# Shaping a nanobody against a Kutzneria acetyltransferase

Our starting design was a 122-residue nanobody, modelled against the loops of an acetyltransferase from Kutzneria. Its CDR2 lay across one loop, while its CDR3 reached between that loop and another. All structures and binding effects here came from computation rather than measurement.

Target sequence: MNNPMIVRTAQPAELAAVGELRVAAYNSDHFLDPFPAYADTLRALGSHGVVLVAVEGTQLLGTITLERWHSGSDLAVGPEEAEIRALAVSPSAQGRGVGRALVRAVVELGVEWGVRRGVRRLVLHSQPTMVTAHRLYEEVGFVRVPKRDYRSETFELLAYALEL

Starting nanobody: QVQLVETGGGLVQAGGSLRLSCAASGNTFSIFAMGWYRQAPGKQRELVAAILKDGMTKYADSVQGRFTISRDNAKNAVYLQMNSLTPEDTAVYFCNAEIWDKEEGPVEYHYWGQGTQVTVSS

Folding the sequences together gives this model.
């Protein structure tokens, strides 16, 4: 009766629901309270890469995105880097290892891109308050790269990297 | 290397609205954040609102809910819609661009516009 959880590439028909899942997850943790316009960015993510989803049957449990480097990349600095964006787990699916499965899957995709595209490093920025996500990244070997933080009086984004 | 040009300031009655605009030119590829600061006579310059390339925003508590910052990355422009203005909003408003080298962070560097006067009469 229970379908196994699997992680796979999102299908085009699922992308709208993925966008709404990102917004719902971020709102649930209040990450959007000071940043209402960021919701539109979250809905639209994925045009420069691969959107992964965790599903049980047709039920969407969570998502993570791996973006190729492009001239507009926020953190990635060249084609040897790929950028992780928008890890989100449905509030109703928390505590079931969904986030861990997504992070492991995106690292496996990154390794594949190492072979096929010459990617040597996965990078990400995370808000300081996203402590659960920080733990998941650290579990798979991501390390802080303080040199690449964005820090100003207005914003703070913590940089993490994984060498492949 | 970055030049900022502000427009939209002026005199308005309390309760009114104004929209400030700022356009950046020059080496705009390094701009990560844009925003608005203000300075009233005899006071320190203070943040009003800031916005990142991806739309993440921050507002001063005193303007939250009344002011809206937005950004057009294709035009390298930032806007501030100011509603429900009060005399306490009277100040020179400065456009700001934050330069960030994503390999050399956390170094922060600012470019500033010349400022535009906003005067809110009672």
């Amino acid at each position: 009766m229970n379908n196994p959880m699997i992680v796979r590439t999102a299908q085009p028909a699922e992308l709208a629901a993925v966008g709404e899942l990102r917004v719902a997850a971020y709102n649930s943790d209040h990450f959007l309270d000071p940043f209402p316009a960021y919701a539109d960015t979250l809905r639209a993510l994925g045009s420069h890469g691969v959107v992964l989803v965790a599903v049980e049957g047709t039920q969407l449990l969570g998502t993570i995105t791996l973006e190729r480097w492009h001239s507009g990349s926020d953190l990635a600095v060249g084609p040897e880097e790929a950028e992780i964006r928008a890890l989100a787990v449905s509030p109703s699916a928390q505590g079931r290892g969904v986030g861990r499965a997504l992070v492991r899957a995106v690292v496996e995709l990154g390794v594949e891109w190492g072979v096929r595209r010459g990617v040597r490093r996965l990078v990400l920025h995370s808000q300081p308050t996203m402590v659960t996500a920080h733990r998941l990244y650290e579990e798979v070997g991501f390390v802080r790269v303080p040199k690449r933080d964005y820090r100003s009086e207005t914003f703070e984004l913590l940089a993490y990297a994984l060498e492949l | 290397q970055v030049q900022l040009v502000e427009t939209g300031g002026g005199l308005v009655q309390a309760g009114g609205s104004l929209r400030l605009s700022c356009a950046a030119s020059g080496n705009t590829f390094s701009i990560f954040a844009m925003g608005w600061y203000r300075q009233a006579p005899g006071k320190q310059r203070e943040l009003v609102a800031a916005i990142l390339k991806d739309g993440m925003t921050k507002y001063a508590d005193s303007v939250q809910g009344r002011f809206t910052i937005s950004r057009d990355n294709a035009k390298n422009a930032v806007y501030l819609q100011m509603n429900s203005l009060t005399p306490e909003d009277t100040a020179v408003y400065f456009c700001n661009a934050e330069i960030w080298d994503k390999e050399e962070g956390p170094v922060e560097y600012h470019y500033w516009g010349q400022g535009t006067q906003v005067t809110v009469s009672s």

Numbering runs sequentially along each chain, not by an antibody scheme. The nanobody's L47, A50, L52, M56 and K58 gathered around the target's T154 and F155, and its F32 rested on the target's D74, Y150 and L157. In CDR3, E98 and W100 met the target's Y150, and K102 reached the target's loop from S73 to V77.

## 1. W100I/K102W

The mutant W100I/K102W was predicted to diminish binding sharply, and no reliable complex emerged. W100 had packed against the target's L75, H125, D149 and Y150, while K102 had hydrogen-bonded to the target's backbone at S73 and A76. Isoleucine lacks the broad ring and tryptophan the flexible, charged tip, so either loss could have mattered.

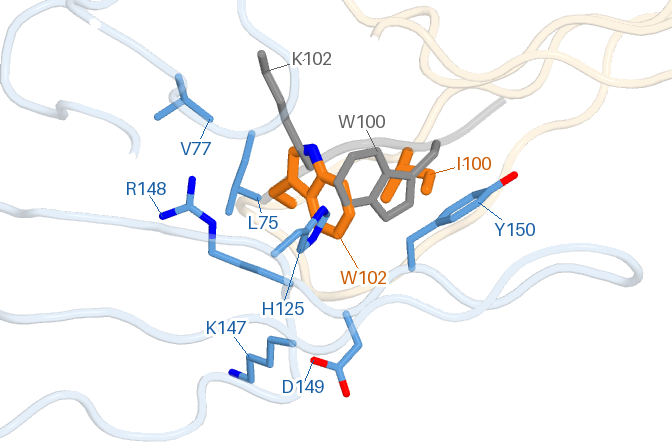
K102W and W100I near the target's L75, H125 and Y150, with old side chains gray, new ones orange and target residues blue. Only one of the repeated predictions is pictured each time, with dashes for its possible hydrogen bonds; the description keeps to bonds found in a majority of the models.

## 2. K58R/K102Y

With K58R/K102Y, predicted binding fell steeply. K58 had lain on the target's T154 and F155, but the mutant had no trustworthy pose to compare. Arginine keeps the positive charge, which made tyrosine at 102 the likelier culprit, though neither was tested alone.

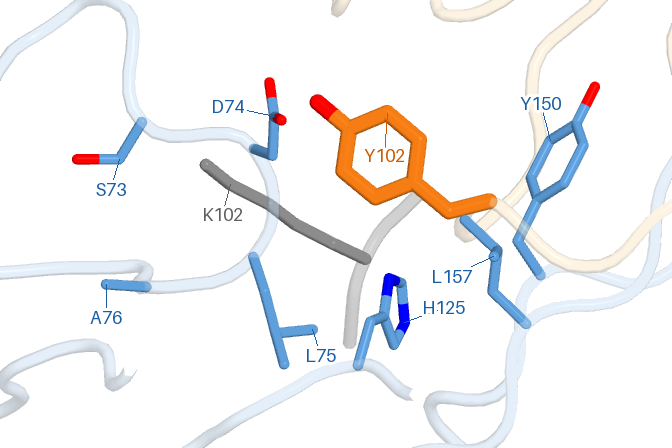
K102Y laid onto the earlier pose, beside the target's S73 to A76.

## 3. D54N/T57Y

D54N/T57Y left predicted binding essentially unchanged. Asparagine removed a negative charge near the target's D74, but also gave up packing on the target's Y38 and a backbone hydrogen bond to T41, so the effects may have cancelled. Tyrosine at 57, like threonine, only grazed the target.

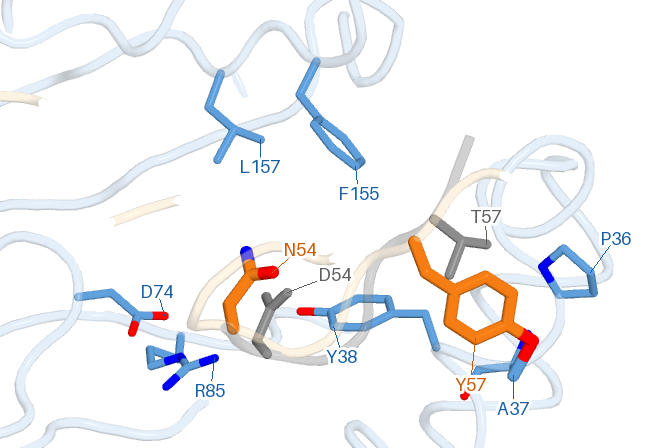
T57Y and D54N near the target's Y38, D74 and F155.

## 4. D54S/E103D

For D54S/E103D, the prediction was again little change. Serine turned the likely repulsion from the target's D74 into hydrogen bonding, and D103 rested on the target's V77 as glutamate had. Tidier local chemistry brought no net gain, and the starting design remained the running best.

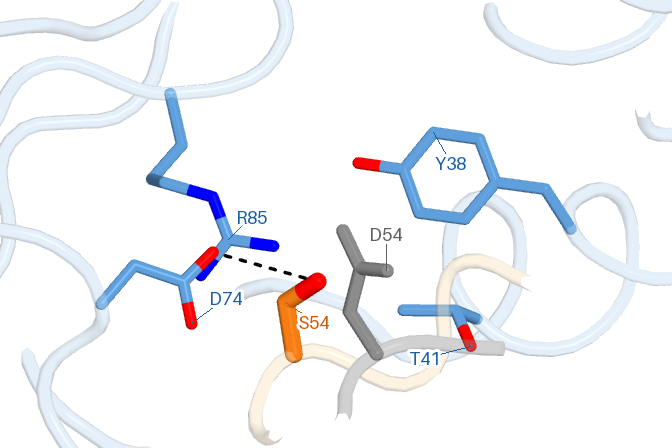
D54S among the target's Y38, T41, D74 and R85.

## 5. E98L/K102F

E98L/K102F was predicted to diminish binding greatly, leaving no credible pose. E98 had hydrogen-bonded to the target's Y150, which a leucine side chain cannot do. Phenylalanine likewise could not reproduce the lysine's bonds to the target's backbone.

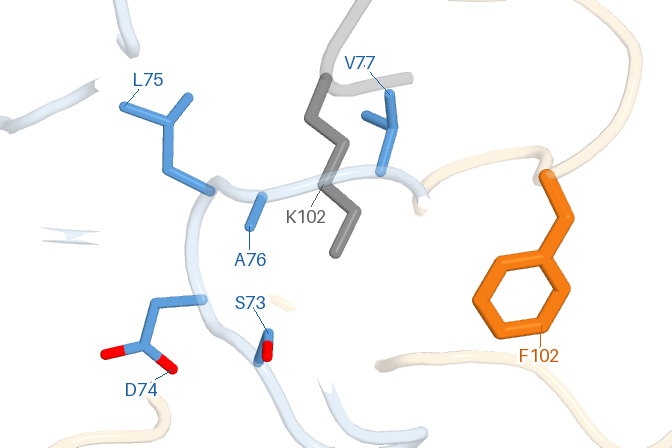
K102F laid onto the earlier pose, along the target's S73 to V77.

## 6. K102D/E103D/E108Y

A large drop in predicted binding followed K102D/E103D/E108Y, with no dependable complex. E103D had been tolerated in mutant 4, which pointed toward the other replacements. Aspartate at 102 is short and negative, a poor partner for backbone carbonyls, while tyrosine added bulk where E108 had touched the target's S152.

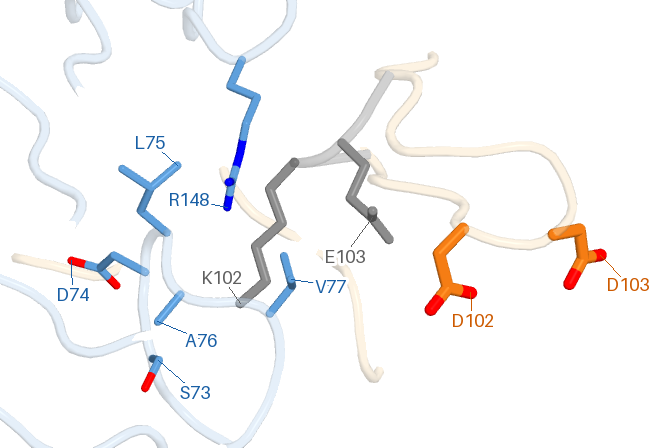
K102D and E103D laid onto the earlier pose, near the target's S73, A76 and V77.

## 7. L52A/T57I

L52A/T57I made no appreciable difference to predicted binding. Alanine still touched the target's F155, and I57 now packed on the target's F35. The nanobody's F32 and A33 also reached F155, and its K53 formed a salt bridge with the target's D74, perhaps compensating for the smaller side chain. Neither replacement was kept.

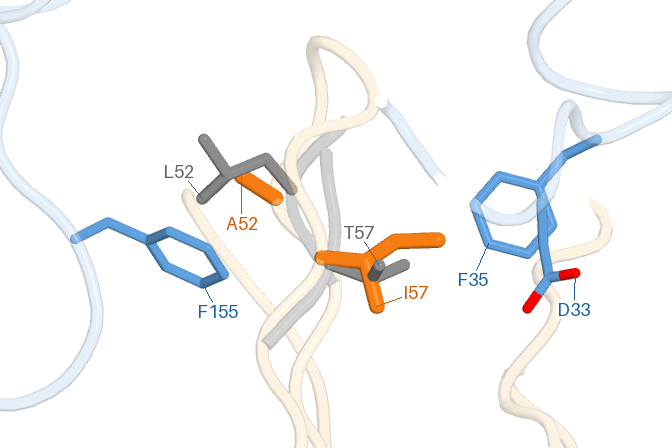
T57I and L52A near the target's D33, F35 and F155, with the old binder laid onto the new pose.

## 8. A50V/T57Y/K102L

The mutant A50V/T57Y/K102L was predicted to diminish binding severely and could not be placed with confidence. T57Y had been tolerated in mutant 3. Valine may have crowded the target's T154 and F155, and leucine offered a greasy chain without lysine's hydrogen-bonding tip.

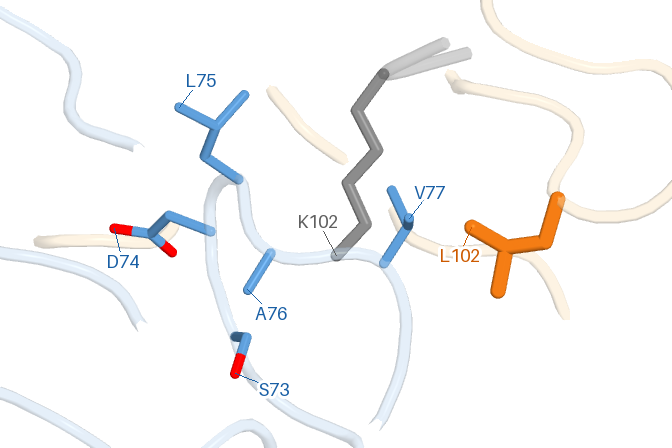
K102L laid onto the earlier pose, beside the target's S73 to V77.

## 9. K58Y/W100K

K58Y/W100K also diminished predicted binding heavily, and the pose became uncertain. Tyrosine put a rigid ring where K58 had stretched over the target's T154 and F155. Lysine at 100 probably could not cover the target's H125 and Y150 as tryptophan had.

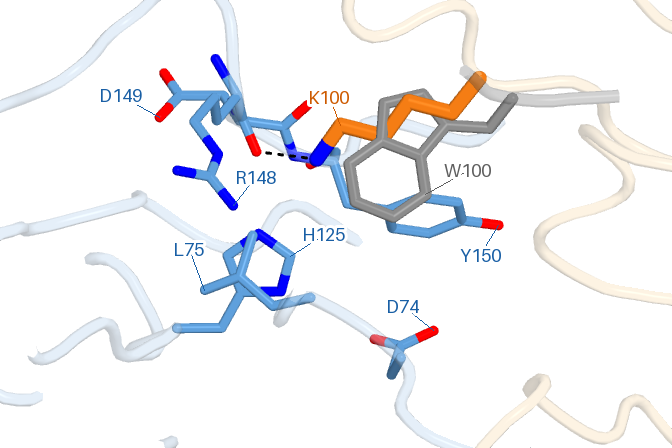
W100K among the target's L75, H125, D149 and Y150.

## 10. S30G/P106T

S30G/P106T was predicted to boost binding and became the running best. The contacts did not explain why: neither new residue steadily touched the target, and hydrogen bonds from W100 to the target's D149 and from K102 to its R148 disappeared. Adding glycine and removing proline both free the backbone, so the loops may have settled more comfortably.

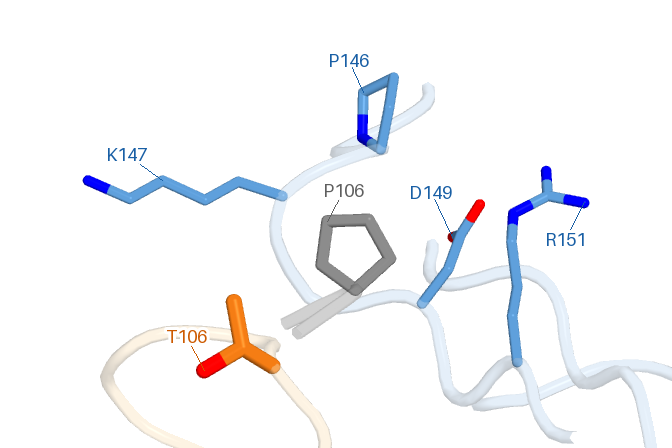
P106T near the target's P146, K147, D149 and R151.

## 11. L52V/G55S

Predicted binding diminished with L52V/G55S. Valine kept leucine's contacts with the target's Y150 and F155, and serine gained packing on its Y38 and a hydrogen bond to its T41. However, the nanobody's F32, A50 and M56 lost packing on the target's L157, F155 and Q127, respectively. Local gains seemed to come at the neighbors' expense.

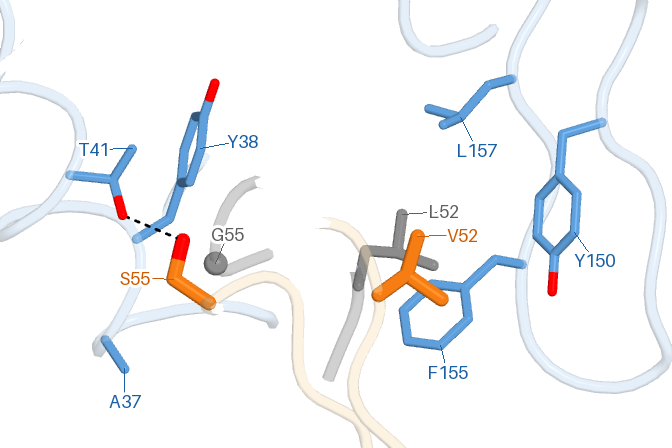
L52V and G55S near the target's Y38, T41, Y150 and F155.

## 12. L52D/E98K

L52D/E98K was predicted to diminish binding drastically, and no convincing complex remained. Aspartate placed a charge where leucine had met the target's aromatic Y150 and F155. Lysine reversed the charge of E98, which had hydrogen-bonded to that same Y150. Both were plausible causes.

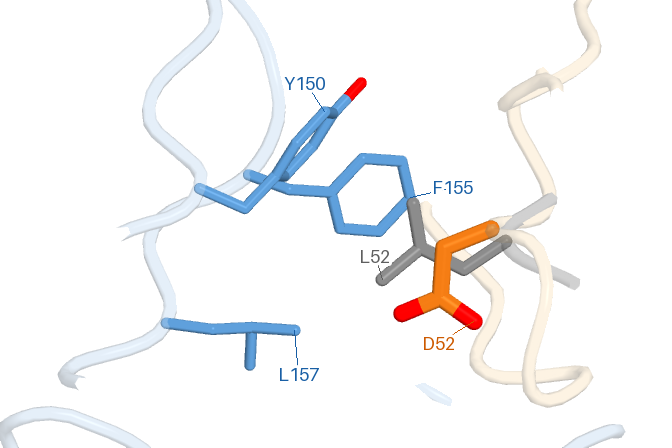
L52D laid onto the earlier pose, facing the target's Y150, F155 and L157.

## 13. A33G/L52Y/E104R

A33G/L52Y/E104R brought a major loss of predicted binding, with no reliable pose. A33 and E104 had only brushed the target, whereas L52 had sat against its Y150 and F155. Tyrosine may have been too large there, although the other replacements could have disturbed the loops.

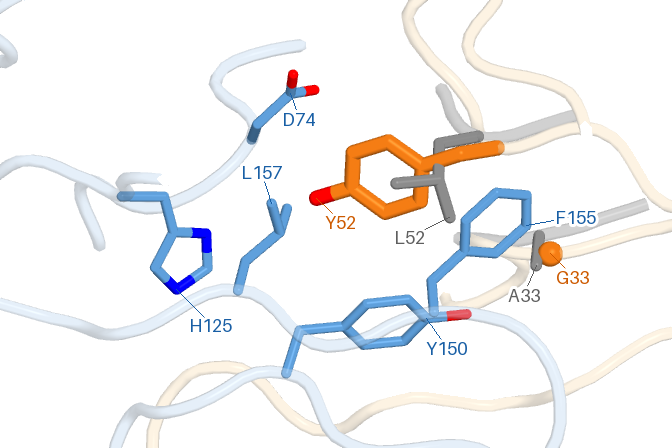
L52Y and A33G near the target's Y150, F155 and L157.

## 14. K53R/M56I

The pair K53R/M56I was predicted to boost binding and joined the running best. K53 had hydrogen-bonded to the target's backbone at G72 and S73, whereas arginine formed a salt bridge with its D74. The nanobody's D54 gained another with the target's R22. Isoleucine kept the target's Q127 from methionine's broad set of contacts, so better charge pairing may have outweighed lost packing.

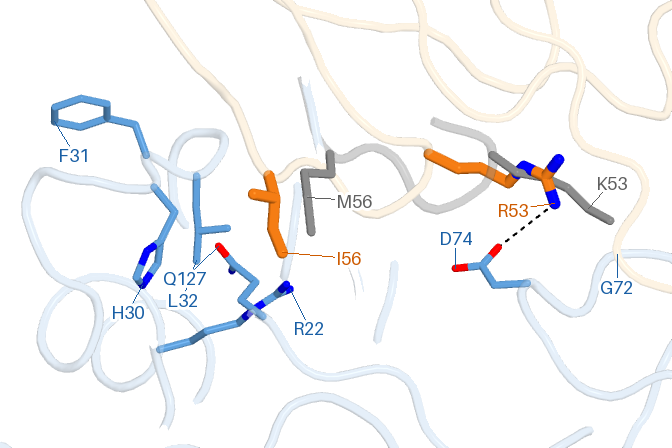
M56I and K53R near the target's R22, G72, D74 and Q127.

## 15. I56M/K58N/W100R

I56M/K58N/W100R diminished predicted binding substantially. Methionine recovered much of its old packing, and N58 preserved lysine's contacts with the target's T154 and F155. Arginine at 100 hydrogen-bonded to the target's H125 and R148 backbone but no longer packed on H125, and R53 lost its salt bridge to the target's D74. New hydrogen bonds apparently could not make up for those losses.

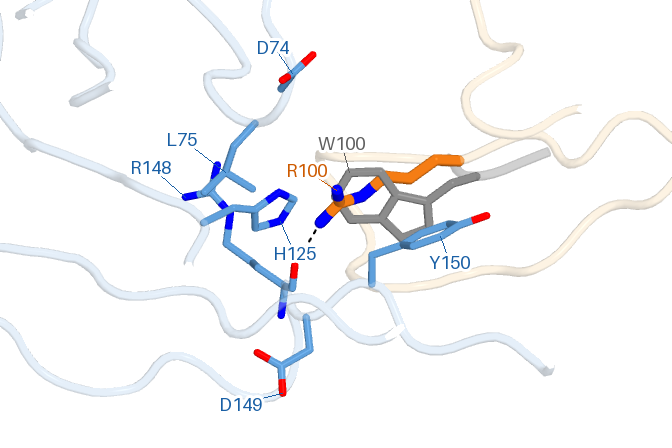
W100R among the target's H125, R148 and Y150.

## 16. A50I/L52M

With A50I/L52M, binding was predicted to diminish markedly. I50 still packed on the target's T154 and F155, M52 added its Y150, and the nanobody's Y37 lost a hydrogen bond to T154. These modest changes hardly accounted for so large a drop, though crowding was one possibility.

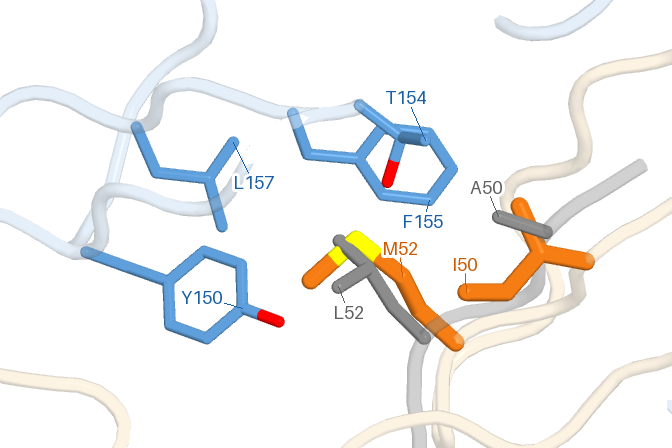
L52M and A50I against the target's Y150, T154, F155 and L157.

## 17. A33V/E103Y/E108P

A33V/E103Y/E108P was predicted to boost binding, and all three replacements entered the running best. Alanine had touched the target's F155, and valine covered Y150 and T154 too. Y103 packed on the target's V77 and hydrogen-bonded to its backbone, where glutamate had made only glancing contact. P108 packed on the target's Y150 and S152, which E108 had not steadily reached. Fuller coverage probably helped, but no single replacement could be credited.

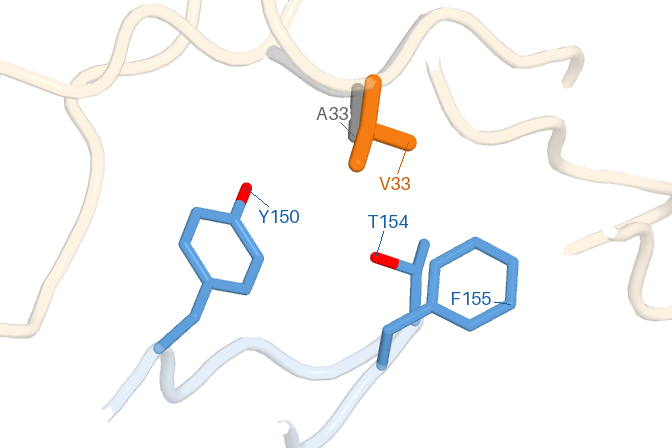
A33V against the target's Y150, T154 and F155.

## 18. K58E/E98Y

K58E/E98Y was predicted to diminish binding profoundly and gave no trustworthy pose. K58 had hydrogen-bonded to the target's backbone at E153 and T154, and glutamate there would bring like charges together near E153. E98 had hydrogen-bonded to the target's Y150, S152 and T154, a network that bulky tyrosine was unlikely to preserve.

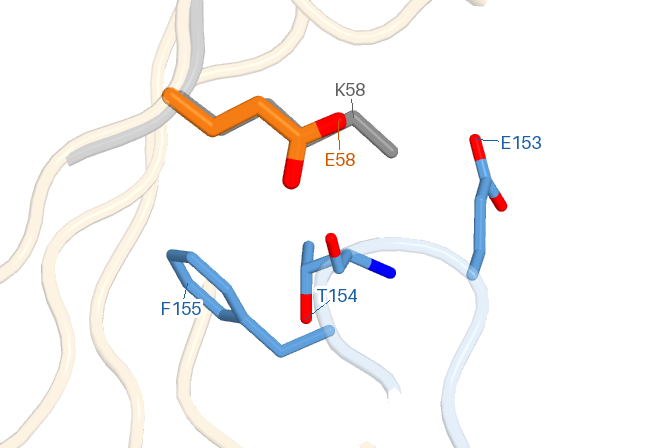
K58E laid onto the earlier pose, beside the target's E153, T154 and F155.

## What the predictions favored

The overall best was mutant 17, carrying S30G/A33V/K53R/M56I/E103Y/P106T/E108P. Its interface was modelled with confidence, and its predicted binding was far stronger than that of the starting design.

Final nanobody: QVQLVETGGGLVQAGGSLRLSCAASGNTFGIFVMGWYRQAPGKQRELVAAILRDGITKYADSVQGRFTISRDNAKNAVYLQMNSLTPEDTAVYFCNAEIWDKYEGTVPYHYWGQGTQVTVSS

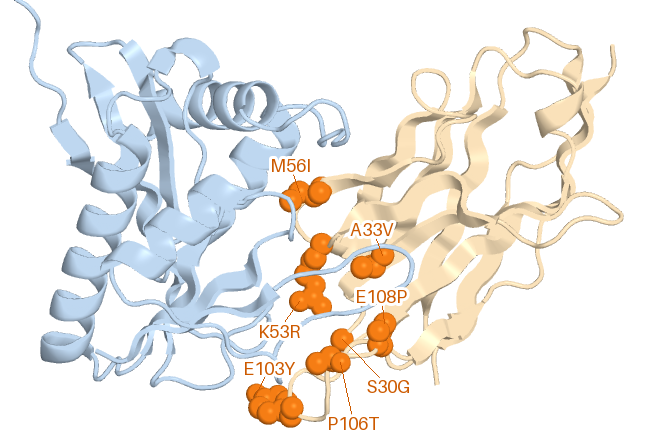
The final complex, with the target pale blue, the nanobody pale orange and side chains that differ from the start as orange spheres.

The predictions favored close nonpolar packing over the target's Y150, T154, F155 and L157, supplied by the nanobody's F32, V33, L47, A50, L52 and P108, with W100 spanning the target's H125 and Y150. Around that core they favored specific polar partners on the nanobody: K102 and Y103 for the target's backbone between S73 and V77, R53 for its D74, D54 for its R22, K58 for its backbone at E153 and T154, and E98 for its Y150, S152 and T154.

They argued against replacing the nanobody's K58, E98, W100 or K102, enlarging A50, or putting a charge or a large ring at 52. Every such mutant had much weaker predicted binding, although each carried other replacements, so these remain inferences. Position 57 was more forgiving, as was 54 in the starting design, before it paired with the target's R22.